Scientist: The target is a Klebsiella pneumoniae glycosyltransferase: LSTEPVIAFIDSDDLWNENKLLLQVEEIAKGEKFIITDYDYIEQSTQRTFSVSWGKKYLTEKDFLKKKFRVCFSSLLYIRCENQFKKIGHEDFVFLFELFKLYGDAKVINKNLVSYISVENSLSSNKKKAIIWLSL

The starting design is a 92-residue minibinder: MSPVERLAERLGRIAGRMPAGARARIVVVLGDDDVAEILLDPDGIRSPDVPALPADLDADPEEAERFVRSLVRVARQALRLAVRVAELRRRR

A model of the two together, with the target as the first chain:
């Protein structure tokens, strides 16, 4: 495996599948730099669930800008780059756009490795994020 | 025991099981320009910003407990990964 630090995120209400980090780091070992996964979208109030499945091995910047569904920040793992941690809180779109510019296409793991939970009647971002740096 | 104390205890046990040379850094985003860091390696946990973390976690006990569980779950995955990497390196 690479000695480069990898960065991953989790929002406070989201859940990672137990194998998410391992599967994503295996992609790093194959030479990928920027990995996302499919995820389940769960509406907390109704318990409605639907799958966000990208249906392709790579998501391009154009796909990112055109897609009806957002890339789930909790599904992201990437090789450390210029640090913008202090800006991550409410500008997730800008941060992801910068990763596309830096690394090109995102590798997609077509498994629902994240459960994203949407809280009804949230007018502002209330989720706390954790950023995980791994130096293995 | 407070949520912060539970977090520290759980993370400390995980850190102590990490192989030599492995480390994980958990960065908690508290606001637009404010973060807290928790470092884990075989020497234990270190957090220069821990004093700020207790105030935020105690504001909503249910949120704090969910967050503690989430961070511990992430740290366990990091430990499993670190062990796996160490195993693969020994086989070279």
């Amino acid at each position: 495996l690479s000695t480069e630090p990898v960065i991953a995120f989790i929002d406070s209400d989201d859940l990672w599948n137990e194998n998410k980090l391992l599967l994503q780091v295996e992609e790093i070992a194959k030479g990928e730099k920027f990995i996302i996964t499919d995820y389940d979208y769960i509406e907390q109030s109704t318990q409605r669930t639907f799958s966000v499945s990208w249906g392709k091995k790579y998501l391009t910047e154009k796909d990112f800008l055109k897609k009806k569904f957002r890339v789930c920040f909790s599904s992201l793992l990437y090789i450390r780059c210029e640090n913008q941690f202090k800006k991550i809180g409410h500008e997730d779109f800008v941060f992801l756009f910068e990763l596309f510019k830096l690394y090109g296409d995102a590798k997609v793991i077509n498994k629902n490795l994240v459960s994203y939970i949407s809280v009804e009647n949230s007018l502002s971002s209330n989720k706390k994020k954790a950023i995980i740096w791994l130096s293995l | 025991m407070s949520p912060v104390e539970r977090l520290a205890e759980r993370l400390g046990r995980i850190a102590g099981r990490m192989p030599a040379g492995a480390r994980a850094r958990i960065v908690v985003v508290l606001g637009d320009d404010d973060v807290a860091e928790i470092l884990l390696d075989p020497d234990g946990i270190r957090s220069p910003d821990v004093p700020a973390l207790p105030a935020d976690l105690d504001a909503d006990p249910e949120e704090a407990e969910r967050f503690v569980r989430s961070l511990v779950r992430v740290a366990r995955q990091a430990l499993r990964l670190a062990v796996r990497v160490a195993e693969l390196r020994r086989r070279r």

Where do they meet?

Colleague: The binder's first strand pairs with the target's strand from Lys129 to Ser135. Its third helix lies across target Ile10, Trp16, Leu21 and Ile132, with salt bridges to Asp13 and Lys128. Structures and outcomes here are all computed, not measured.

Scientist: Is the binder predicted to bind better with R23T, on its strand?

Colleague: No, about the same. Thr23 keeps the backbone hydrogen bond to target Ser135 and loses arginine's packing there, which seems dispensable.

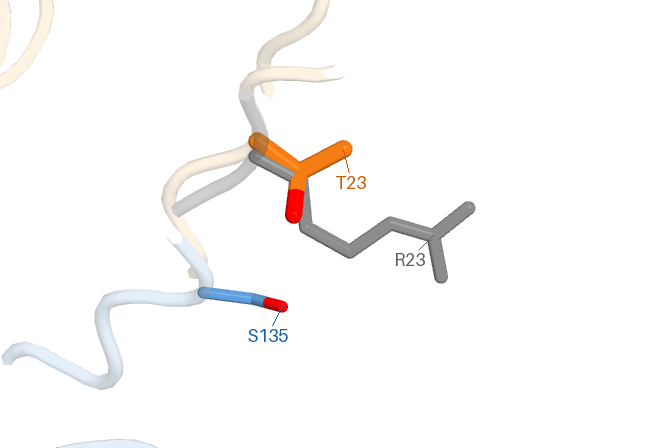
R23T beside target Ser135, with the old side chain gray, the new one orange and target residues blue. Here and below, any dashes link polar atoms that lie close in one sampled model; the description keeps to bonds found in a majority of the models.

Scientist: Is predicted binding better after V28Y, further along?

Colleague: Not better; unchanged. Val28 grazes target Lys129 and Ala130, whereas tyrosine packs against Ala130. The binder gains contacts with target Lys128, but its Val29 leaves target Ile131, perhaps an even trade.

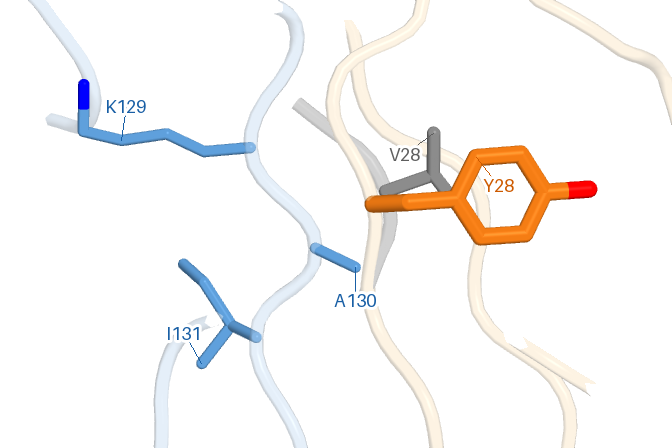
V28Y with target Lys129, Ala130 and Ile131.

Scientist: Does the variant with D32E and R89Q outperform the current lead in the predictions?

Colleague: No, they perform alike. In the binder's loop, the longer Glu32 rests on target His90, which aspartate only brushes. On the third helix, Gln89 loses arginine's hydrogen bond to the target's Leu136 backbone.

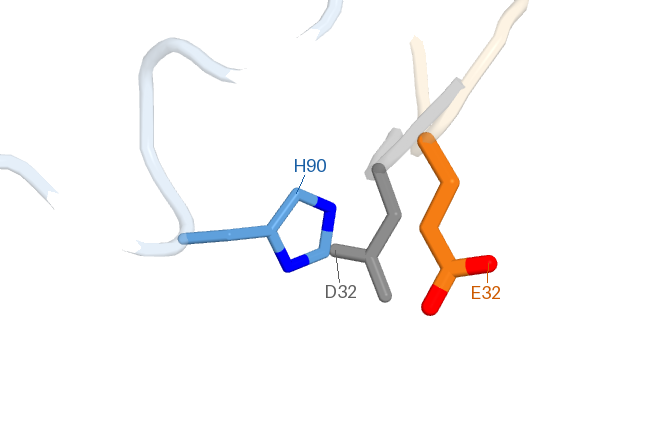
D32E beside target His90.

Scientist: Should we expect the strand edit I26Y to be a downgrade?

Colleague: Yes, a large one. Ile26 lightly touches target Ala130, Ile131 and Ile132. With tyrosine, the model cannot place the binder reliably, so its contacts are unknown. The ring may be too bulky to fit.

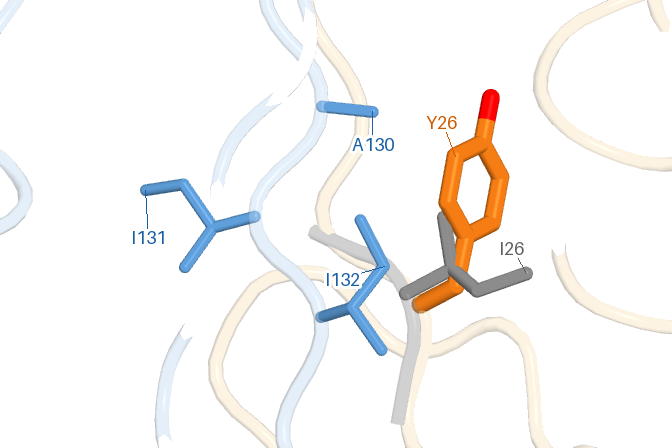
I26Y, overlaid on the earlier design's pose, with target Ala130, Ile131 and Ile132.

Scientist: Does the model have it binding better with R23E and D32W?

Colleague: No, about the same. Glu23 retains only the backbone bond to target Ser135, while Trp32 lies against target His90. Neither the charge reversal nor the added ring brings an evident benefit in this pairing.

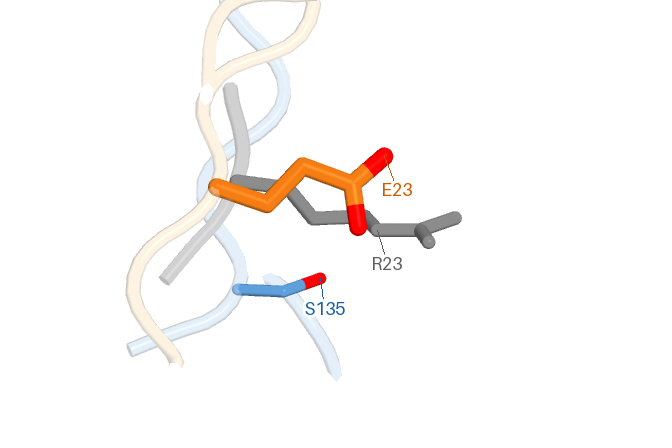
R23E beside target Ser135.

Scientist: Is computed binding better after R23Q, or not?

Colleague: Better, yes, making it the current lead. Gln23 keeps the backbone bond to target Ser135 and sheds the packing, just like threonine and glutamate, so its own contacts don't explain the gain. Elsewhere, binder Gln77 adds hydrogen bonds to the target backbone at Glu18 and Lys20.

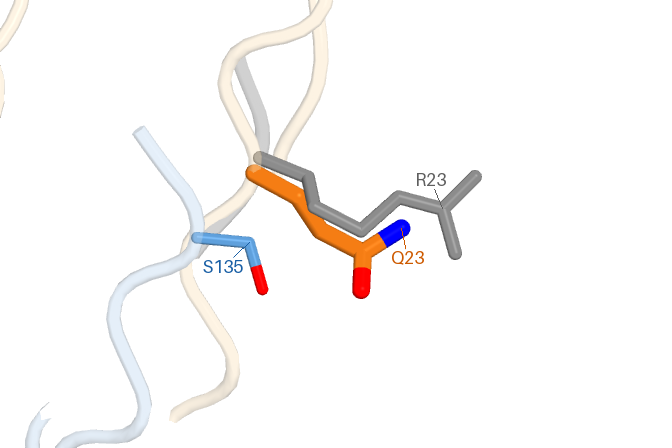
R23Q beside target Ser135.

Scientist: Is the loop variant G31P predicted to outperform that lead?

Colleague: No, it underperforms. Gly31 has no lasting target contact, and proline merely skims target Asn126. Binder Gln77 also loses its bond to target Glu18. Proline's rigidity may hinder a turn that glycine makes easily.

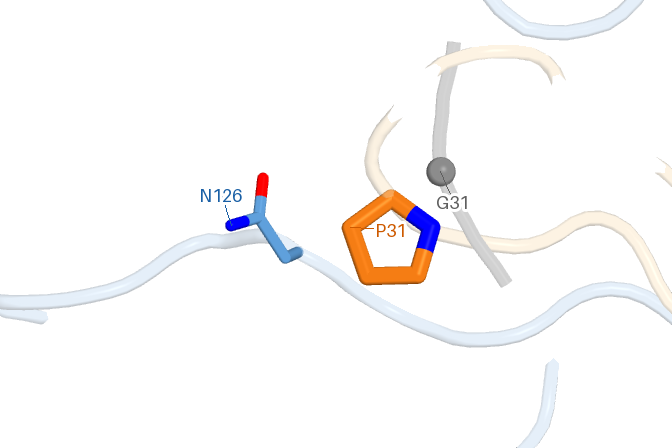
G31P beside target Asn126.

Scientist: Would the strand edit A24L count as a predicted downgrade?

Colleague: No, a large upgrade, and it becomes the current lead. Ala24 scarcely reaches target Trp133 and Leu134, but leucine packs against Leu134. Binder Ala78 now meets that residue too, suggesting a better-filled hydrophobic seam, although binder Gln77 loses its two added bonds.

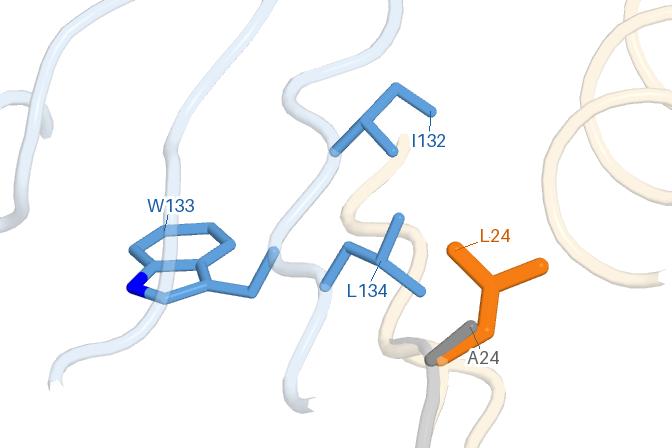
A24L with target Ile132, Trp133 and Leu134.

Scientist: On the third helix, should it bind better with Q77S?

Colleague: No, about the same in the model. Gln77 bonds to the target backbone at Asn17 and Leu21 and packs against Glu18 and Leu21. Serine keeps only the Leu21 packing. New contacts from binder Arg66, Arg69 and Arg80 may compensate.

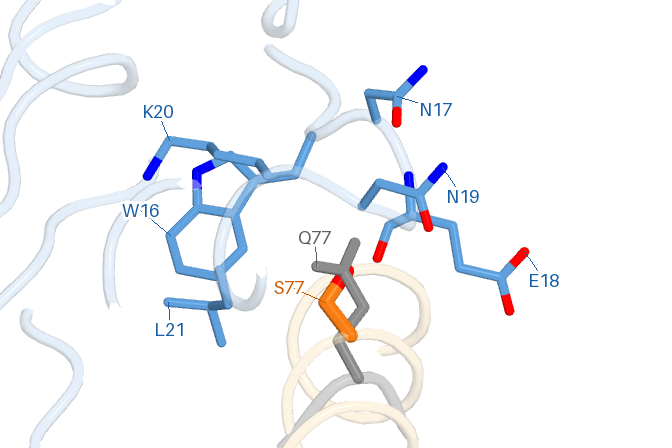
Q77S with the target stretch from Trp16 to Leu21.

Scientist: One helical turn on, is predicted binding better after L81V?

Colleague: Not better; unchanged. Valine keeps leucine's contacts with target Leu21, Leu22, Val25 and Leu136, and adds Leu134. This greasy patch apparently accepts either size.

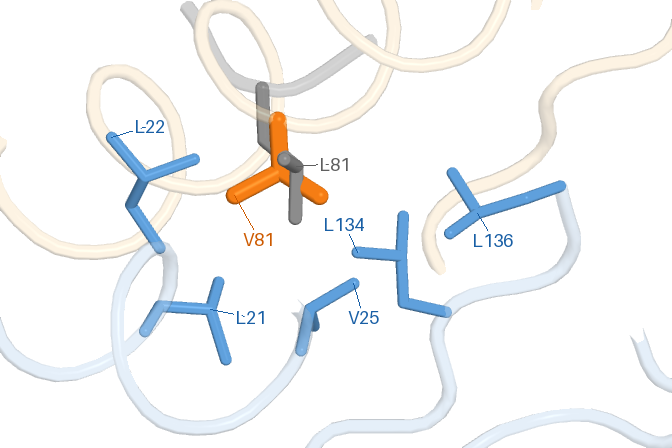
L81V with target Leu21, Leu22, Val25, Leu134 and Leu136.

Scientist: Do Q77S and A82Y together outperform the current lead in the model?

Colleague: Yes, they outperform it, and both carry forward. Ala82 hardly touches target Leu136, whereas tyrosine packs against target Leu134 and Ser135 and bonds to the Ser135 backbone. Binder Leu24 gives up its Leu134 contact. Ser77 bonds to the target backbone at Glu18 and Leu21, replacing glutamine's Asn17 bond. Since Q77S alone is neutral, tyrosine probably drives the gain, though the two may cooperate.

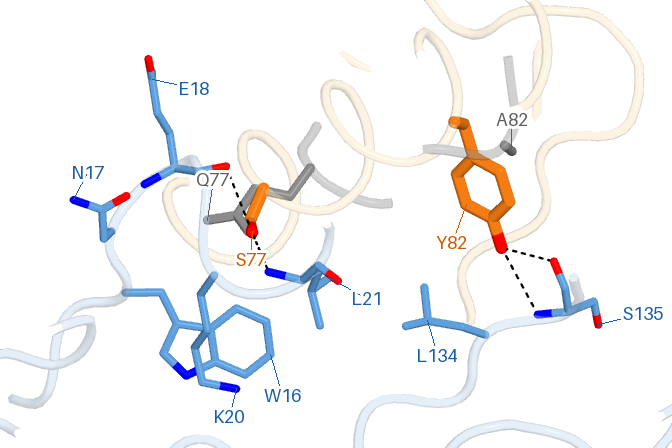
Q77S and A82Y with target residues including Glu18, Leu21, Leu134 and Ser135.

Scientist: Is V74I, in the same helix, expected to be a downgrade?

Colleague: Yes, a large downgrade. Val74 nestles against target Ile10, Trp16 and Ile132. Isoleucine loses Trp16, and binder Arg66 loses its salt bridge to target Asp13 and its packing on Val119. One extra carbon in a snug pocket may displace the helix.

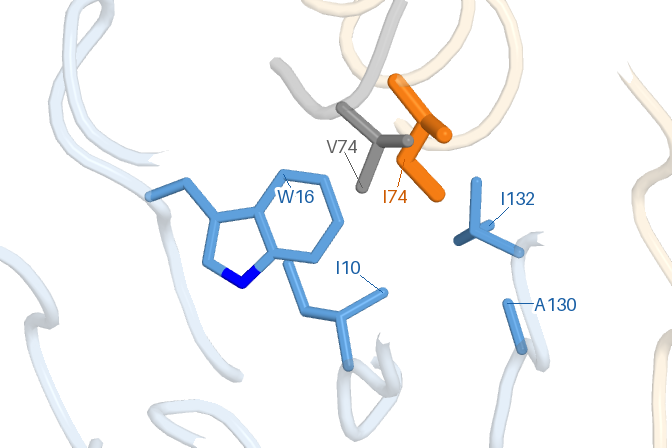
V74I with target Ile10, Trp16, Ala130 and Ile132.

Scientist: Is it predicted to bind better with L57W and R73M?

Colleague: No, about the same. On the second helix, Trp57 keeps leucine's packing against target Lys128 and adds a hydrogen bond through the backbone. Met73 loses arginine's packing on target Leu15 and its bond to the Trp16 backbone. The effects may cancel, or both be small.

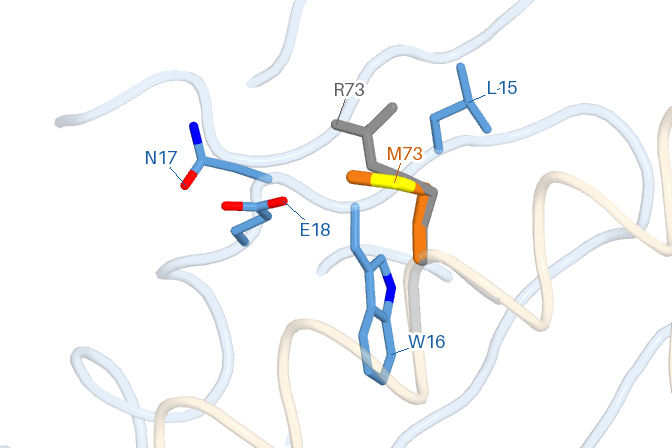
R73M with target Leu15, Trp16, Asn17 and Glu18.

Scientist: Is modelled binding better after D32A, or not?

Colleague: Not better; unchanged. In the current lead, Asp32 rests against target Lys87, while alanine holds no stable contact. This loop side chain seems to contribute little.

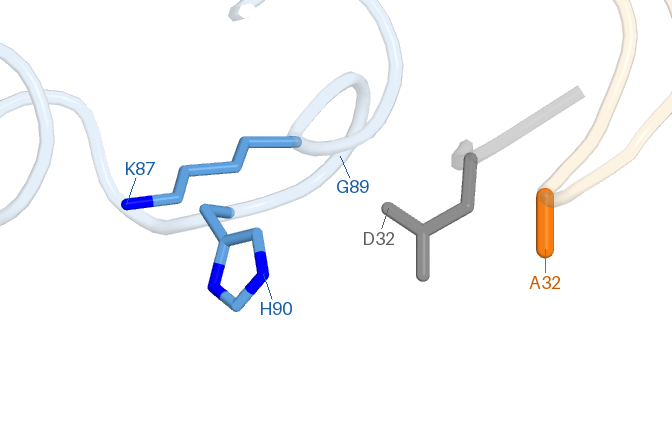
D32A with target Lys87, Gly89 and His90.

Scientist: Should the helix edits R69M and R80K outperform the current lead?

Colleague: No, they are predicted to perform alike. Met69 loosens arginine's contact with target Leu15. Lys80, still positive, preserves the salt bridge to target Glu18 and the hydrogen bond to Asn19, though binder Arg76 loses its own bridge to Glu18.

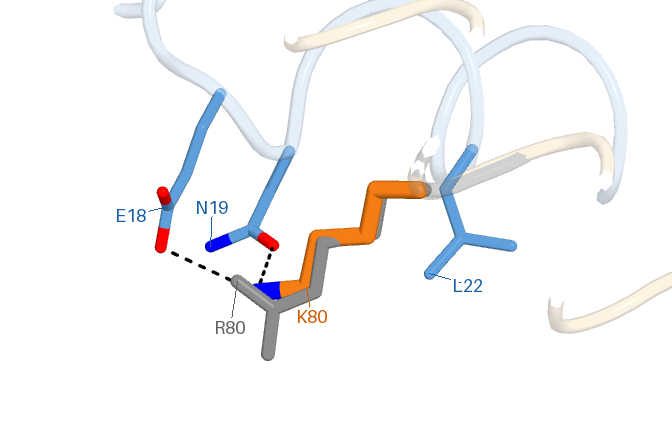
R80K with target Glu18, Asn19 and Leu22.

Scientist: Do the predictions make D56E, on the second helix, a downgrade?

Colleague: No, essentially a lateral move. Asp56 only grazes target Lys128. Glu56 gains a hydrogen bond to it through the backbone, but no salt bridge, and the step brings no evident advantage.

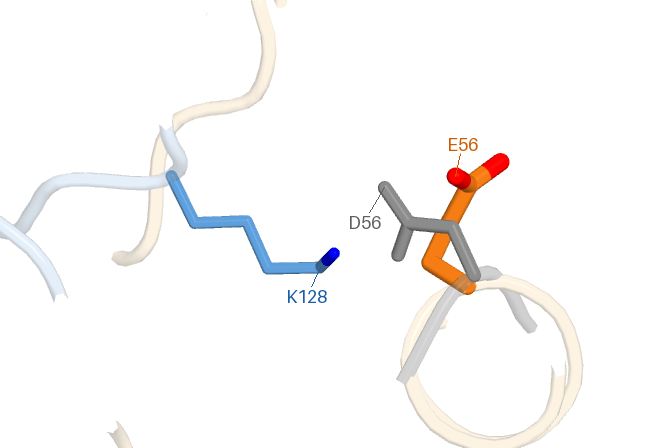
D56E beside target Lys128.

Scientist: Which design is best overall?

Colleague: The one carrying R23Q, A24L, Q77S and A82Y, predicted to bind far better than the start, with a confidently modelled interface: MSPVERLAERLGRIAGRMPAGAQLRIVVVLGDDDVAEILLDPDGIRSPDVPALPADLDADPEEAERFVRSLVRVARSALRLYVRVAELRRRR

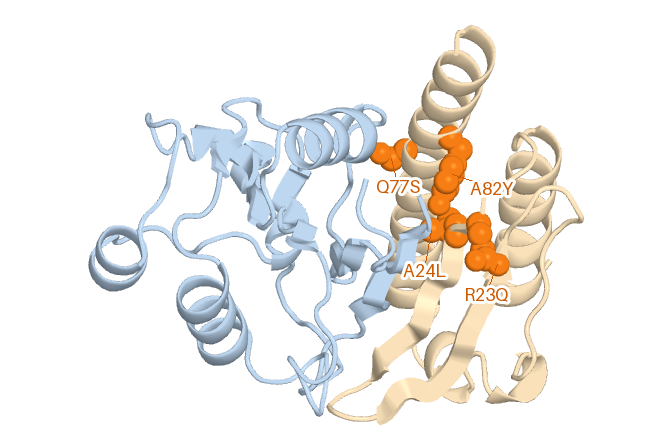
The final complex, target pale blue and binder pale orange, with side chains that differ from the start as orange spheres.

Scientist: So what does this target want from a binder?

Colleague: The predictions favor a strand whose positions 25, 27 and 29 pair backbone to backbone with target Trp133, Ile131 and Lys129, beside a helix covering the hydrophobic surface. They favor larger side chains near target Leu134, namely binder Leu24 and Tyr82, and, for unclear reasons, binder Gln23.

On the helix, valine suits position 74, and either leucine or valine suits 81. Around that core, binder Glu63, Arg66 and a positive residue at 80 complement target Lys128, Asp13 and Glu18. Binder positions 32 and 56 look tolerant.

The edits to avoid are tyrosine at binder position 26, isoleucine at 74 and proline at 31. Added bulk appears useful where there is a gap to fill, and costly where the fit is already close.